# Mutating a minibinder against a RiboL-PSP-HEPN domain-containing protein

The starting design is a 63-residue minibinder that rests two helices and a loop against a mostly helical site on a bacterial RiboL-PSP-HEPN domain-containing protein. All structures and binding effects here are computed, not measured.

Target: MTTKKDLAVAFMHNNLNQLTGFHNHVHGFFNDNLKDSQLSEEINQHQKNFLKREYEINLPNQLRKSVFLMMFGHLEECLHLSWLASGEPIQLNKSEFGIAKYKPFVRDHLGFNLGSDSDWAYIQECQLIRNAIIHAAGRVSLLKKPHEVESLLKQRSDYFEMEHDRVYLTNTGISAFQKSIARFTERVERAI

Starting binder: MSRRDLREIEELEELLEFMEYIGFDMEDGEVVITRDWGDNEETREIIALARRSHRRLMALRRK

Modelled complex:
Amino acid sequence: MTTKKDLAVAFMHNNLNQLTGFHNHVHGFFNDNLKDSQLSEEINQHQKNFLKREYEINLPNQLRKSVFLMMFGHLEECLHLSWLASGEPIQLNKSEFGIAKYKPFVRDHLGFNLGSDSDWAYIQECQLIRNAIIHAAGRVSLLKKPHEVESLLKQRSDYFEMEHDRVYLTNTGISAFQKSIARFTERVERAI
Amino acid sequence: MSRRDLREIEELEELLEFMEYIGFDMEDGEVVITRDWGDNEETREIIALARRSHRRLMALRRK
């Protein structure tokens, strides 16, 4: 049993490192192309301005959205492996999807106080944004319960923004999300 | 075959299945890595564990 737990921990660290490496590599590619485009003598200023917006804003925004979605997959996989490595100690809530399926394991077996867990609370808030992206193309007006996201925009304006009816996480919000994931999975690691 | 041997076989099968899920498969007595793992001491230790576990399992099955 110790060996399965050690393997789960090794996977959690490795997978987070691979996601971080992916983000940093692609962002570096954008930075390199930004630099090259602004130094080019073969394109005019209109073309330079267009490429500056692409490499500095549009593509990095798309990269962050993609990594944000992958981090939810990472968390769910971490919880699944932790549950397996613990010997499947409790019935999962199979009427739920995603990380909610593992709530009985984390709360009732690992003993987390989820009602006062600020990382869990923030991950749940981010899940509303993830669900909007997946099911409504980020459009708040297309959501079944748009007021939940509207409340987040008011409460967490540093972390969540809306532009042209589309909701997203700011750079600060994404950074806070990655830290919440890392801290929460580290606590799961120590508790298994 | 003893009950202890049968329990060890089951434990090894479960362990090898877990390693396969995280990206370490056994093919023809060799470890095949099927997920992104770094080239580091931790990865090499997992490869060695998979090899030892597989050899032990095969030895027990031959009893």
């Amino acid at each position: 049993m110790t060996t399965k737990k050690d393997l789960a921990v090794a996977f959690m660290h490795n997978n987070l490192n691979q996601l971080t490496g992916f983000h940093n590599h692609v962002h570096g590619f954008f930075n390199d192309n930004l630099k090259d485009s602004q130094l080019s003598e073969e394109i005019n200023q209109h073309q330079k301005n267009f490429l500056k917006r692409e490499y500095e804003i549009n593509l990095p925004n798309q990269l962050r959205k993609s990594v944000f979605l992958m981090m939810f997959g990472h968390l769910e996989e971490c919880l699944h492996l932790s549950w397996l490595a613990s010997g499947e100690p409790i019935q999962l809530n199979k009427s739920e999807f995603g990380i909610a399926k593992y709530k009985p394991f984390v709360r009732d077996h690992l003993g987390f106080n989820l009602g006062s867990d600020s990382d869990w609370a923030y991950i749940q808030e981010c899940q509303l944004i993830r669900n909007a992206i997946i099911h409504a193309a980020g459009r708040v007006s297309l959501l079944k319960k748009p007021h939940e996201v509207e409340s987040l925009l008011k409460q967490r304006s540093d972390y969540f923004e809306m532009e042209h009816d589309r909701v997203y996480l700011t750079n600060t919000g994404i950074s806070a999300f990655q830290k919440s994931i890392a801290r929460f999975t580290e606590r799961v690691e120590r508790a298994i | 075959m003893s009950r202890r041997d049968l329990r060890e076989i089951e434990e090894l099968e479960e362990l090898l299945e877990f390693m396969e899920y995280i990206g370490f498969d056994m093919e023809d007595g060799e470890v095949v890595i099927t997920r992104d793992w770094g080239d580091n001491e931790e990865t090499r230790e997992i490869i060695a564990l998979a090899r030892r576990s597989h050899r032990r399992l095969m030895a027990l099955r031959r009893k």

The binder's first helix lies along target Lys4, Leu7, Phe11 and Leu81. Its loop reaches target Phe11, Asn14, Gln18 and Glu77, while its second helix meets target Leu7 and Ala10. Mutations are always in the binder, and each trial is compared with the baseline, the best design so far.

## 1. Asp36Gln/Ile46Asp

Loop residue Asp36 makes a backbone hydrogen bond to target Asn14 and touches Gln18; Ile46, in the second helix, rests on target Leu7. With both mutations, predicted binding weakens sharply. The contacts persist, but a carboxylate beside the greasy leucine is a plausible cost.

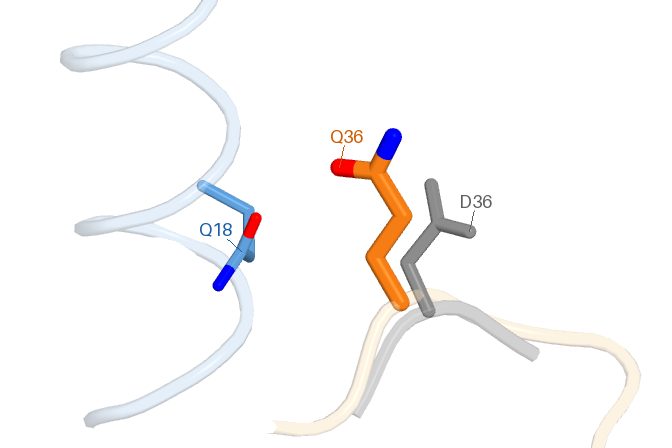
Asp36Gln near target Gln18, with the old side chain gray, the new one orange and target residues blue. Only one of the repeated predictions is pictured each time, with dashes for its possible hydrogen bonds; the discussion ignores those that don't recur across predictions.

## 2. Arg35Ile/Trp37Ser

In the loop, Arg35 lies against target Phe11 and forms a salt bridge with Glu77, while Trp37 covers target Ala10, Phe11 and Asn14. In silico, this pair looks like a major downgrade. No reliable pose emerges, perhaps because the loop gives up both its positive charge and its broad aromatic surface.

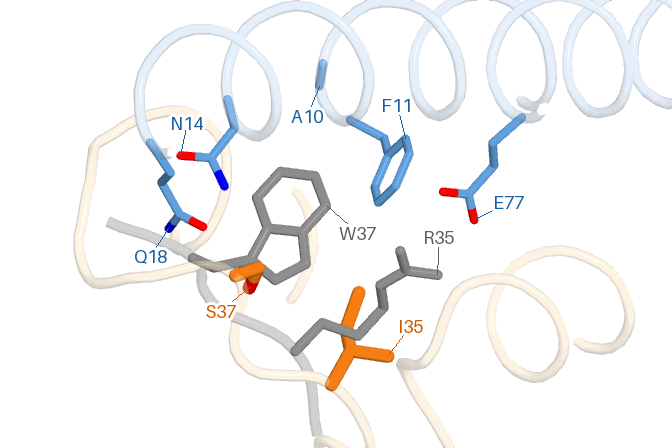
Arg35Ile and Trp37Ser with target Ala10, Phe11, Asn14, Gln18 and Glu77.

## 3. Ile22Thr/Leu49Ser

Ile22, in the first helix, sits among target Leu7, Phe11 and Leu81; Leu49, in the second, grazes target Thr3 and Leu7. Expect much weaker binding here. Thr22 keeps only Leu81, and binder Arg35 loses target Phe11. Ser49 hydrogen-bonds to target Thr2 and binder Phe24 reaches target Leu7, apparently too little to replace the lost nonpolar packing.

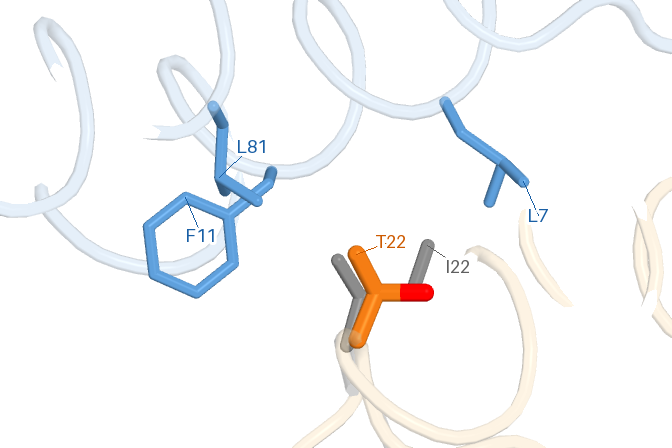
Ile22Thr with target Leu7, Phe11 and Leu81.

## 4. Tyr21Glu/Arg35Tyr

Tyr21, in the first helix, leans on target His80 and Leu81, and Arg35 spans target Phe11 and Glu77. The pair seems inconsequential for predicted binding. Glu21 hydrogen-bonds to target His80 and touches Leu84, while Tyr35 retains Phe11. These contacts may offset the loss of the salt bridges to target Glu77 and, from binder Glu14, to target Lys4. The baseline stays.

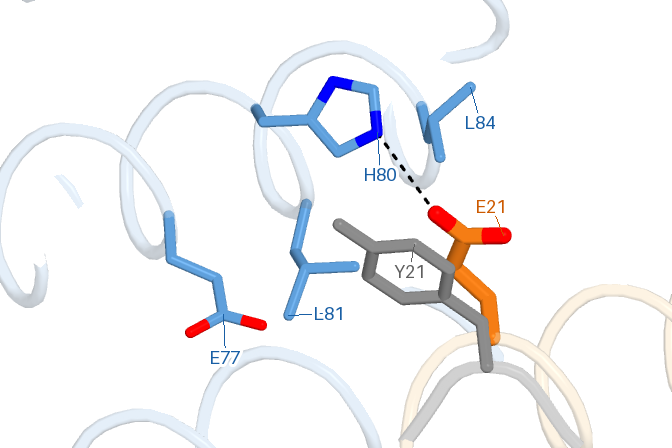
Tyr21Glu with target Glu77, His80, Leu81 and Leu84.

## 5. Met19Leu/Glu42Gln

Met19, in the first helix, touches target Leu7; Glu42, in the second, touches target Ala10. The model leaves affinity about where it was. Both conservative replacements keep their partners, suggesting that neither the sulfur nor the charge is essential. Neither is carried forward.

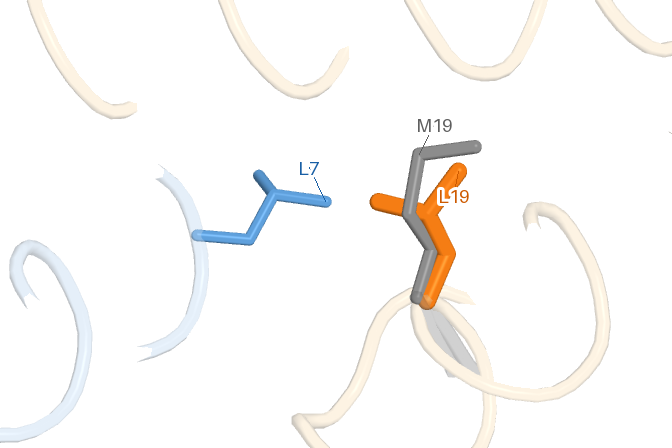
Met19Leu beside target Leu7.

## 6. Arg35Lys/Ile46Phe

Arg35 engages target Phe11 and Glu77, and Ile46 meets target Leu7. This variant's predicted interaction loses a great deal of strength. Lys35 keeps the salt bridge but leaves Phe11, while Phe46 touches target Leu7 and Ala10. Binder Glu14 and Asp36 lose target Lys4 and Gln18, respectively. Charge alone may be insufficient at 35, or the bulky ring may disturb the fit.

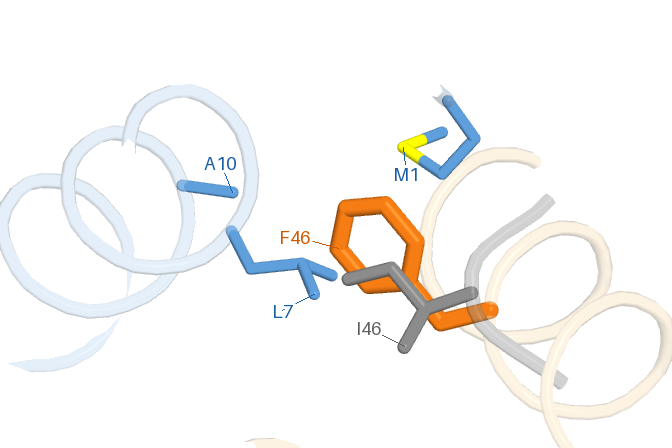
Ile46Phe with target Met1, Leu7 and Ala10.

## 7. Leu15Tyr/Arg35Val

Leu15, in the first helix, only brushes target Thr3, Lys4 and Leu7; Arg35 holds target Phe11 and Glu77. With these mutations, binding is predicted to weaken. Tyr15 hydrogen-bonds to the target Thr2 backbone and lies against Lys4 and Leu7, and binder Tyr21 and Leu49 gain target His80 and Thr2, respectively. However, Val35 hardly reaches Phe11 and has no salt bridge, which probably outweighs those gains.

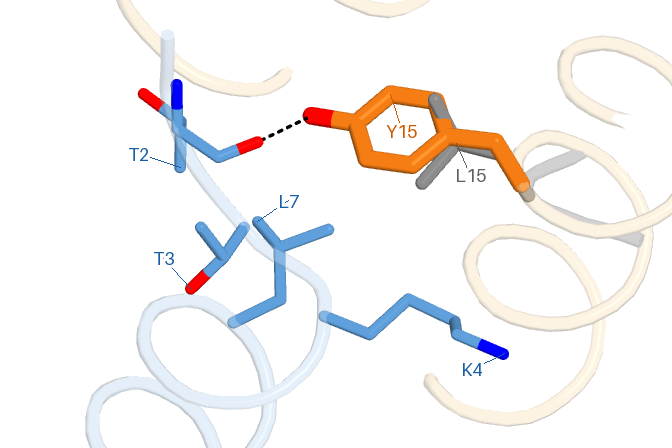
Leu15Tyr with target Thr2, Thr3, Lys4 and Leu7.

## 8. Ile22Val/Glu42Ala

Ile22 contacts target Leu7, Phe11 and Leu81, and Glu42 contacts target Ala10. Computationally, this looks like a downgrade. Val22 retains only Leu81, Ala42 has no lasting contact, and binder Glu14 loses its bridge to target Lys4. The shorter side chains likely leave the interface underfilled.

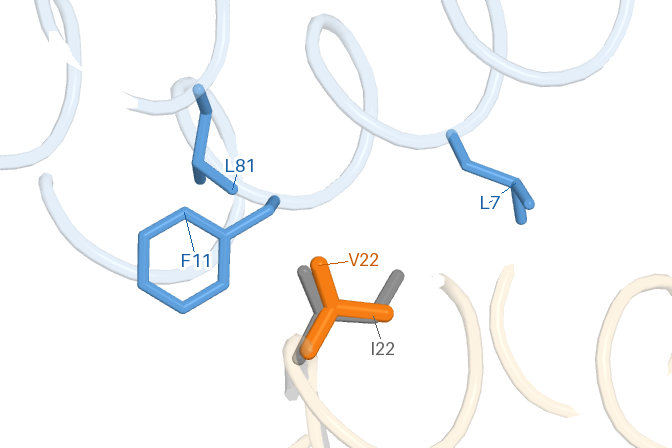
Ile22Val with target Leu7, Phe11 and Leu81.

## 9. Phe18Val/Tyr21Leu

Phe18, in the first helix, spreads across target Lys4, Leu7, Ala8, Leu81, Leu84 and Ala85, while Tyr21 meets target His80 and Leu81. There is reason to expect stronger binding from this pair. Val18 keeps just Lys4 and Leu7, and Leu21 keeps Leu81, but binder Leu15 now presses against target Lys4 and Leu7. Removing the rings may let the helix seat better. Both mutations enter the baseline.

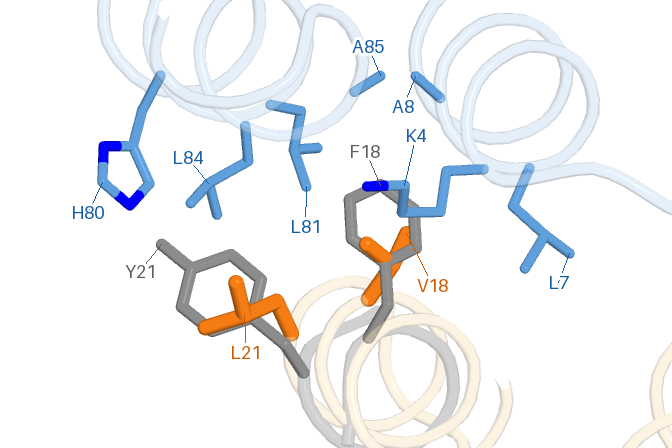
Phe18Val and Tyr21Leu with target Lys4, Leu7, Ala8, His80, Leu81, Leu84 and Ala85.

## 10. Val18His/Arg35Glu

Val18 rests on target Lys4 and Leu7, and Arg35 on target Phe11 and Glu77. The combination seems strongly unfavorable to predicted binding. The model finds no convincing pose. Glu35 would probably repel Glu77, and His18 would bring a polar ring to a largely nonpolar patch.

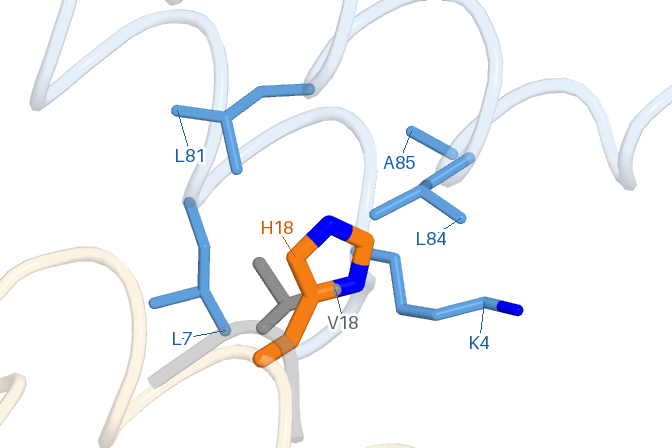
Val18His with target Lys4, Leu7, Leu81, Leu84 and Ala85.

## 11. Ile22Met/Glu42Lys

Ile22 nestles among target Leu7, Phe11 and Leu81; Glu42 now only skims target Met1 and Ala10. The model suggests lower affinity than before. Met22 keeps the same partners and Lys42 touches Ala10, although binder Leu15 slips off target Leu7. The contacts explain little; methionine's flexibility or the charge reversal could be responsible.

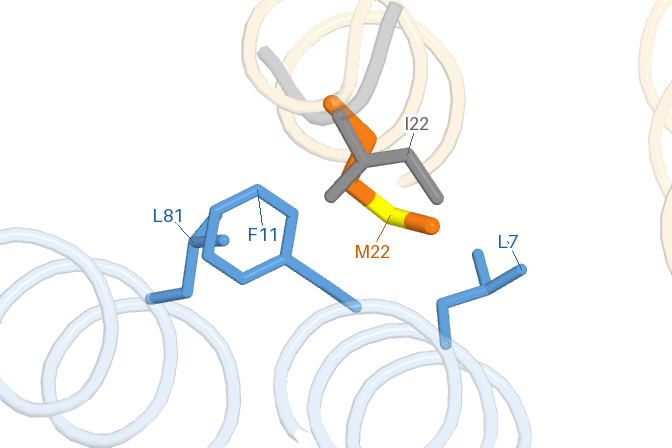
Ile22Met with target Leu7, Phe11 and Leu81.

## 12. Leu15Asn/Arg35His

Leu15 now covers target Thr3, Lys4 and Leu7, while Arg35 links target Phe11 and Glu77. The modelled interaction loses strength against the baseline. Asn15 retains only Thr3, and His35 merely grazes target Phe11, Asn15 and Glu77. Both replacements appear poorly suited to maintaining the packing.

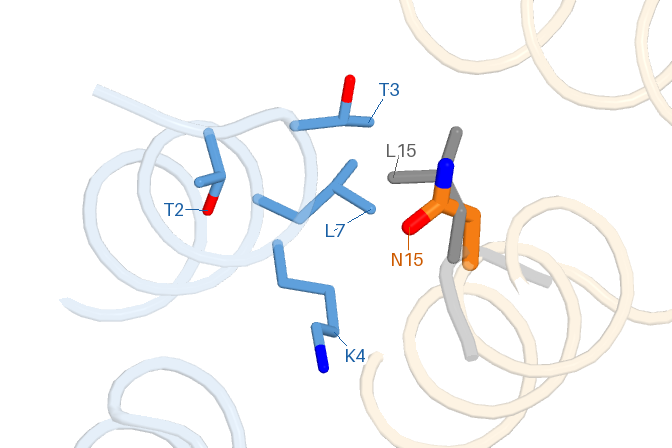
Leu15Asn with target Thr2, Thr3, Lys4 and Leu7.

## 13. Met19Phe/Ile22Val

Met19 and Ile22 both touch target Leu7, and Ile22 also meets target Phe11 and Leu81. If these mutations are introduced, predicted binding weakens. Phe19 stays on Leu7, but Val22 and binder Leu15 both lose it. Looser packing around that leucine is the likely cost.

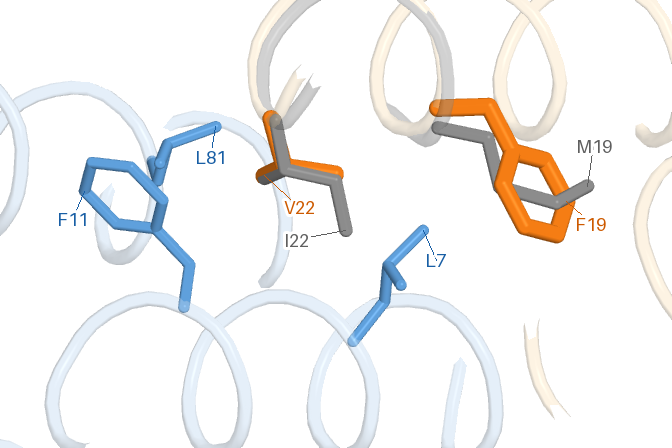
Met19Phe and Ile22Val with target Leu7, Phe11 and Leu81.

## 14. Leu15Met/Asp25Ala

Leu15 lies against target Thr3, Lys4 and Leu7; Asp25, on a strand, has no persistent target contact. In silico, this looks like an upgrade. Met15 has the same partners and Ala25 still has none, so the contacts do not explain the gain. Methionine may fit more snugly, or removing the charge may help indirectly. Both mutations join the baseline.

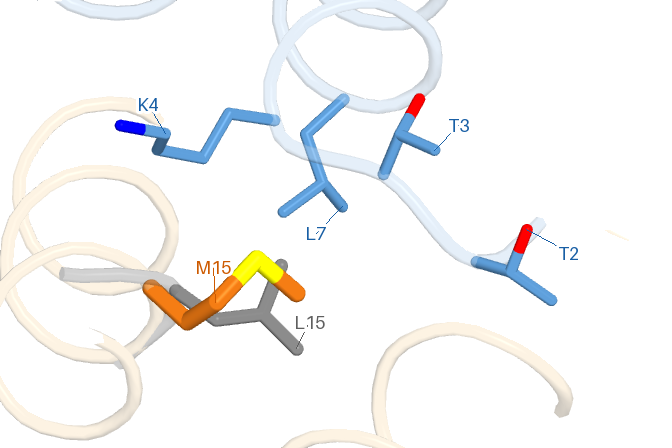
Leu15Met with target Thr2, Thr3, Lys4 and Leu7.

## 15. Asp36Pro/Leu49Ser

Asp36 meets target Asn14 and Gln18, and Leu49 now rests on target Leu7. Weaker binding is expected from this pair. Pro36 preserves the backbone hydrogen bond and the Gln18 contact, whereas Ser49 leaves Leu7 and just brushes target Thr2. Lost nonpolar cover may be the cause, though proline could also strain the loop.

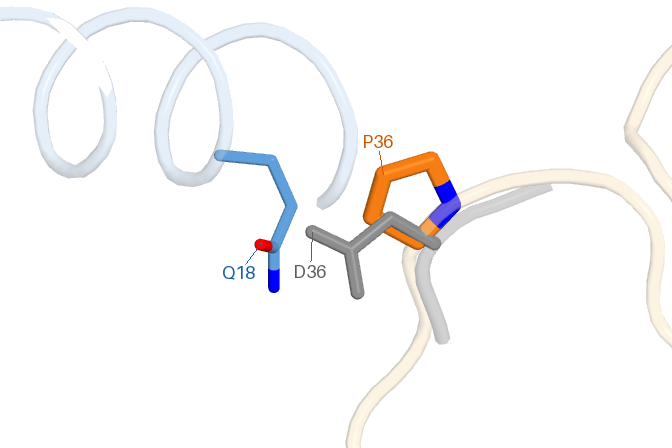
Asp36Pro near target Gln18.

## 16. Ile22Val/Asp36Pro

Ile22 joins target Leu7, Phe11 and Leu81, while Asp36 sits by target Asn14 and Gln18. Together the mutations seem highly unfavorable in the model. Val22 again loses Leu7, and Pro36 keeps its contacts. That small change hardly explains so large a drop; poorer packing and a constrained loop may compound each other.

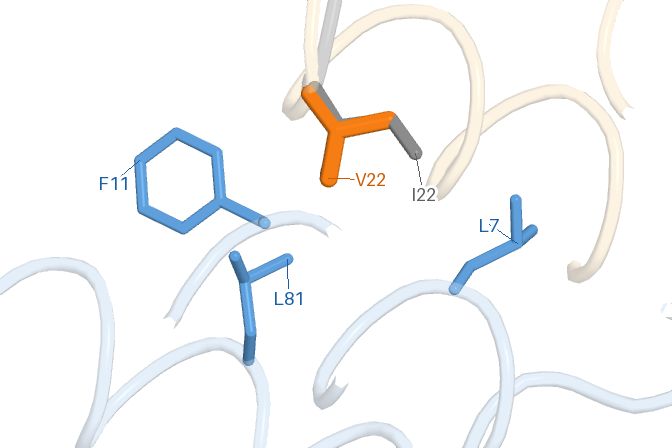
Ile22Val with target Leu7, Phe11 and Leu81.

## 17. Glu14Ala/Ile46Leu

Glu14, in the first helix, forms a salt bridge with target Lys4, and Ile46 touches target Met1 and Leu7. The model puts affinity lower than before. Ala14 contacts Lys4 without the charge pairing, Leu46 scarcely reaches Leu7, and binder Leu49 shifts from target Leu7 to Thr2. Either the missing bridge or the looser packing could account for it.

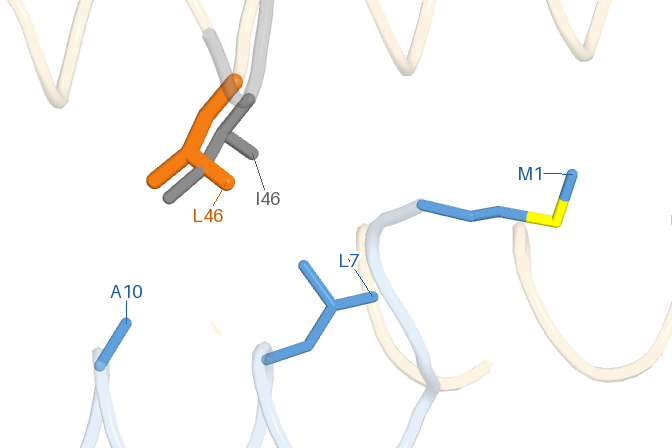
Ile46Leu with target Met1, Leu7 and Ala10.

## What this target wants from a binder

The best design comes from trial 14 and carries Leu15Met/Phe18Val/Tyr21Leu/Asp25Ala. It is predicted to bind far better than the start, with a confidently modelled interface.

Final binder: MSRRDLREIEELEEMLEVMELIGFAMEDGEVVITRDWGDNEETREIIALARRSHRRLMALRRK

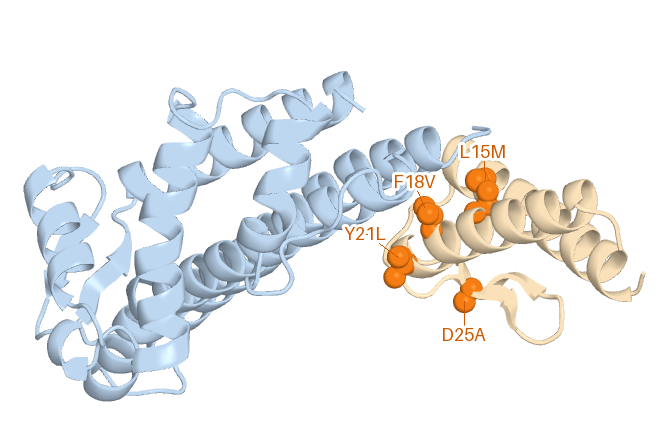
The final complex, with the target pale blue, the binder pale orange and side chains that differ from the start as orange spheres.

Because mutations came in pairs, individual preferences are inferences. The predictions favor aliphatic packing around target Leu7, supplied by binder Met15, Val18, Met19, Ile22, Ile46 and Leu49, with Leu21 on target Leu81. Every variant replacing Ile22 or Ile46 fares worse, even with similar side chains. Leucine appears tolerated at 19, as does glutamine at 42.

In the loop, the predictions favor Arg35, which combines packing on target Phe11 with a salt bridge to Glu77. Only tyrosine, which keeps that packing, holds level there, and it does so alongside Tyr21Glu. The best design also retains Trp37 over target Ala10, Phe11 and Asn14, the Asp36 backbone bond to target Asn14, and Glu14 paired with target Lys4.

The predictions argue against small polar or acidic groups around target Leu7, a negative charge facing target Glu77, and stripping the loop of its large side chains. They also favor fit over bulk: trading the binder's rings at 18 and 21 for valine and leucine improves modelled binding, even though those positions then touch less of the target.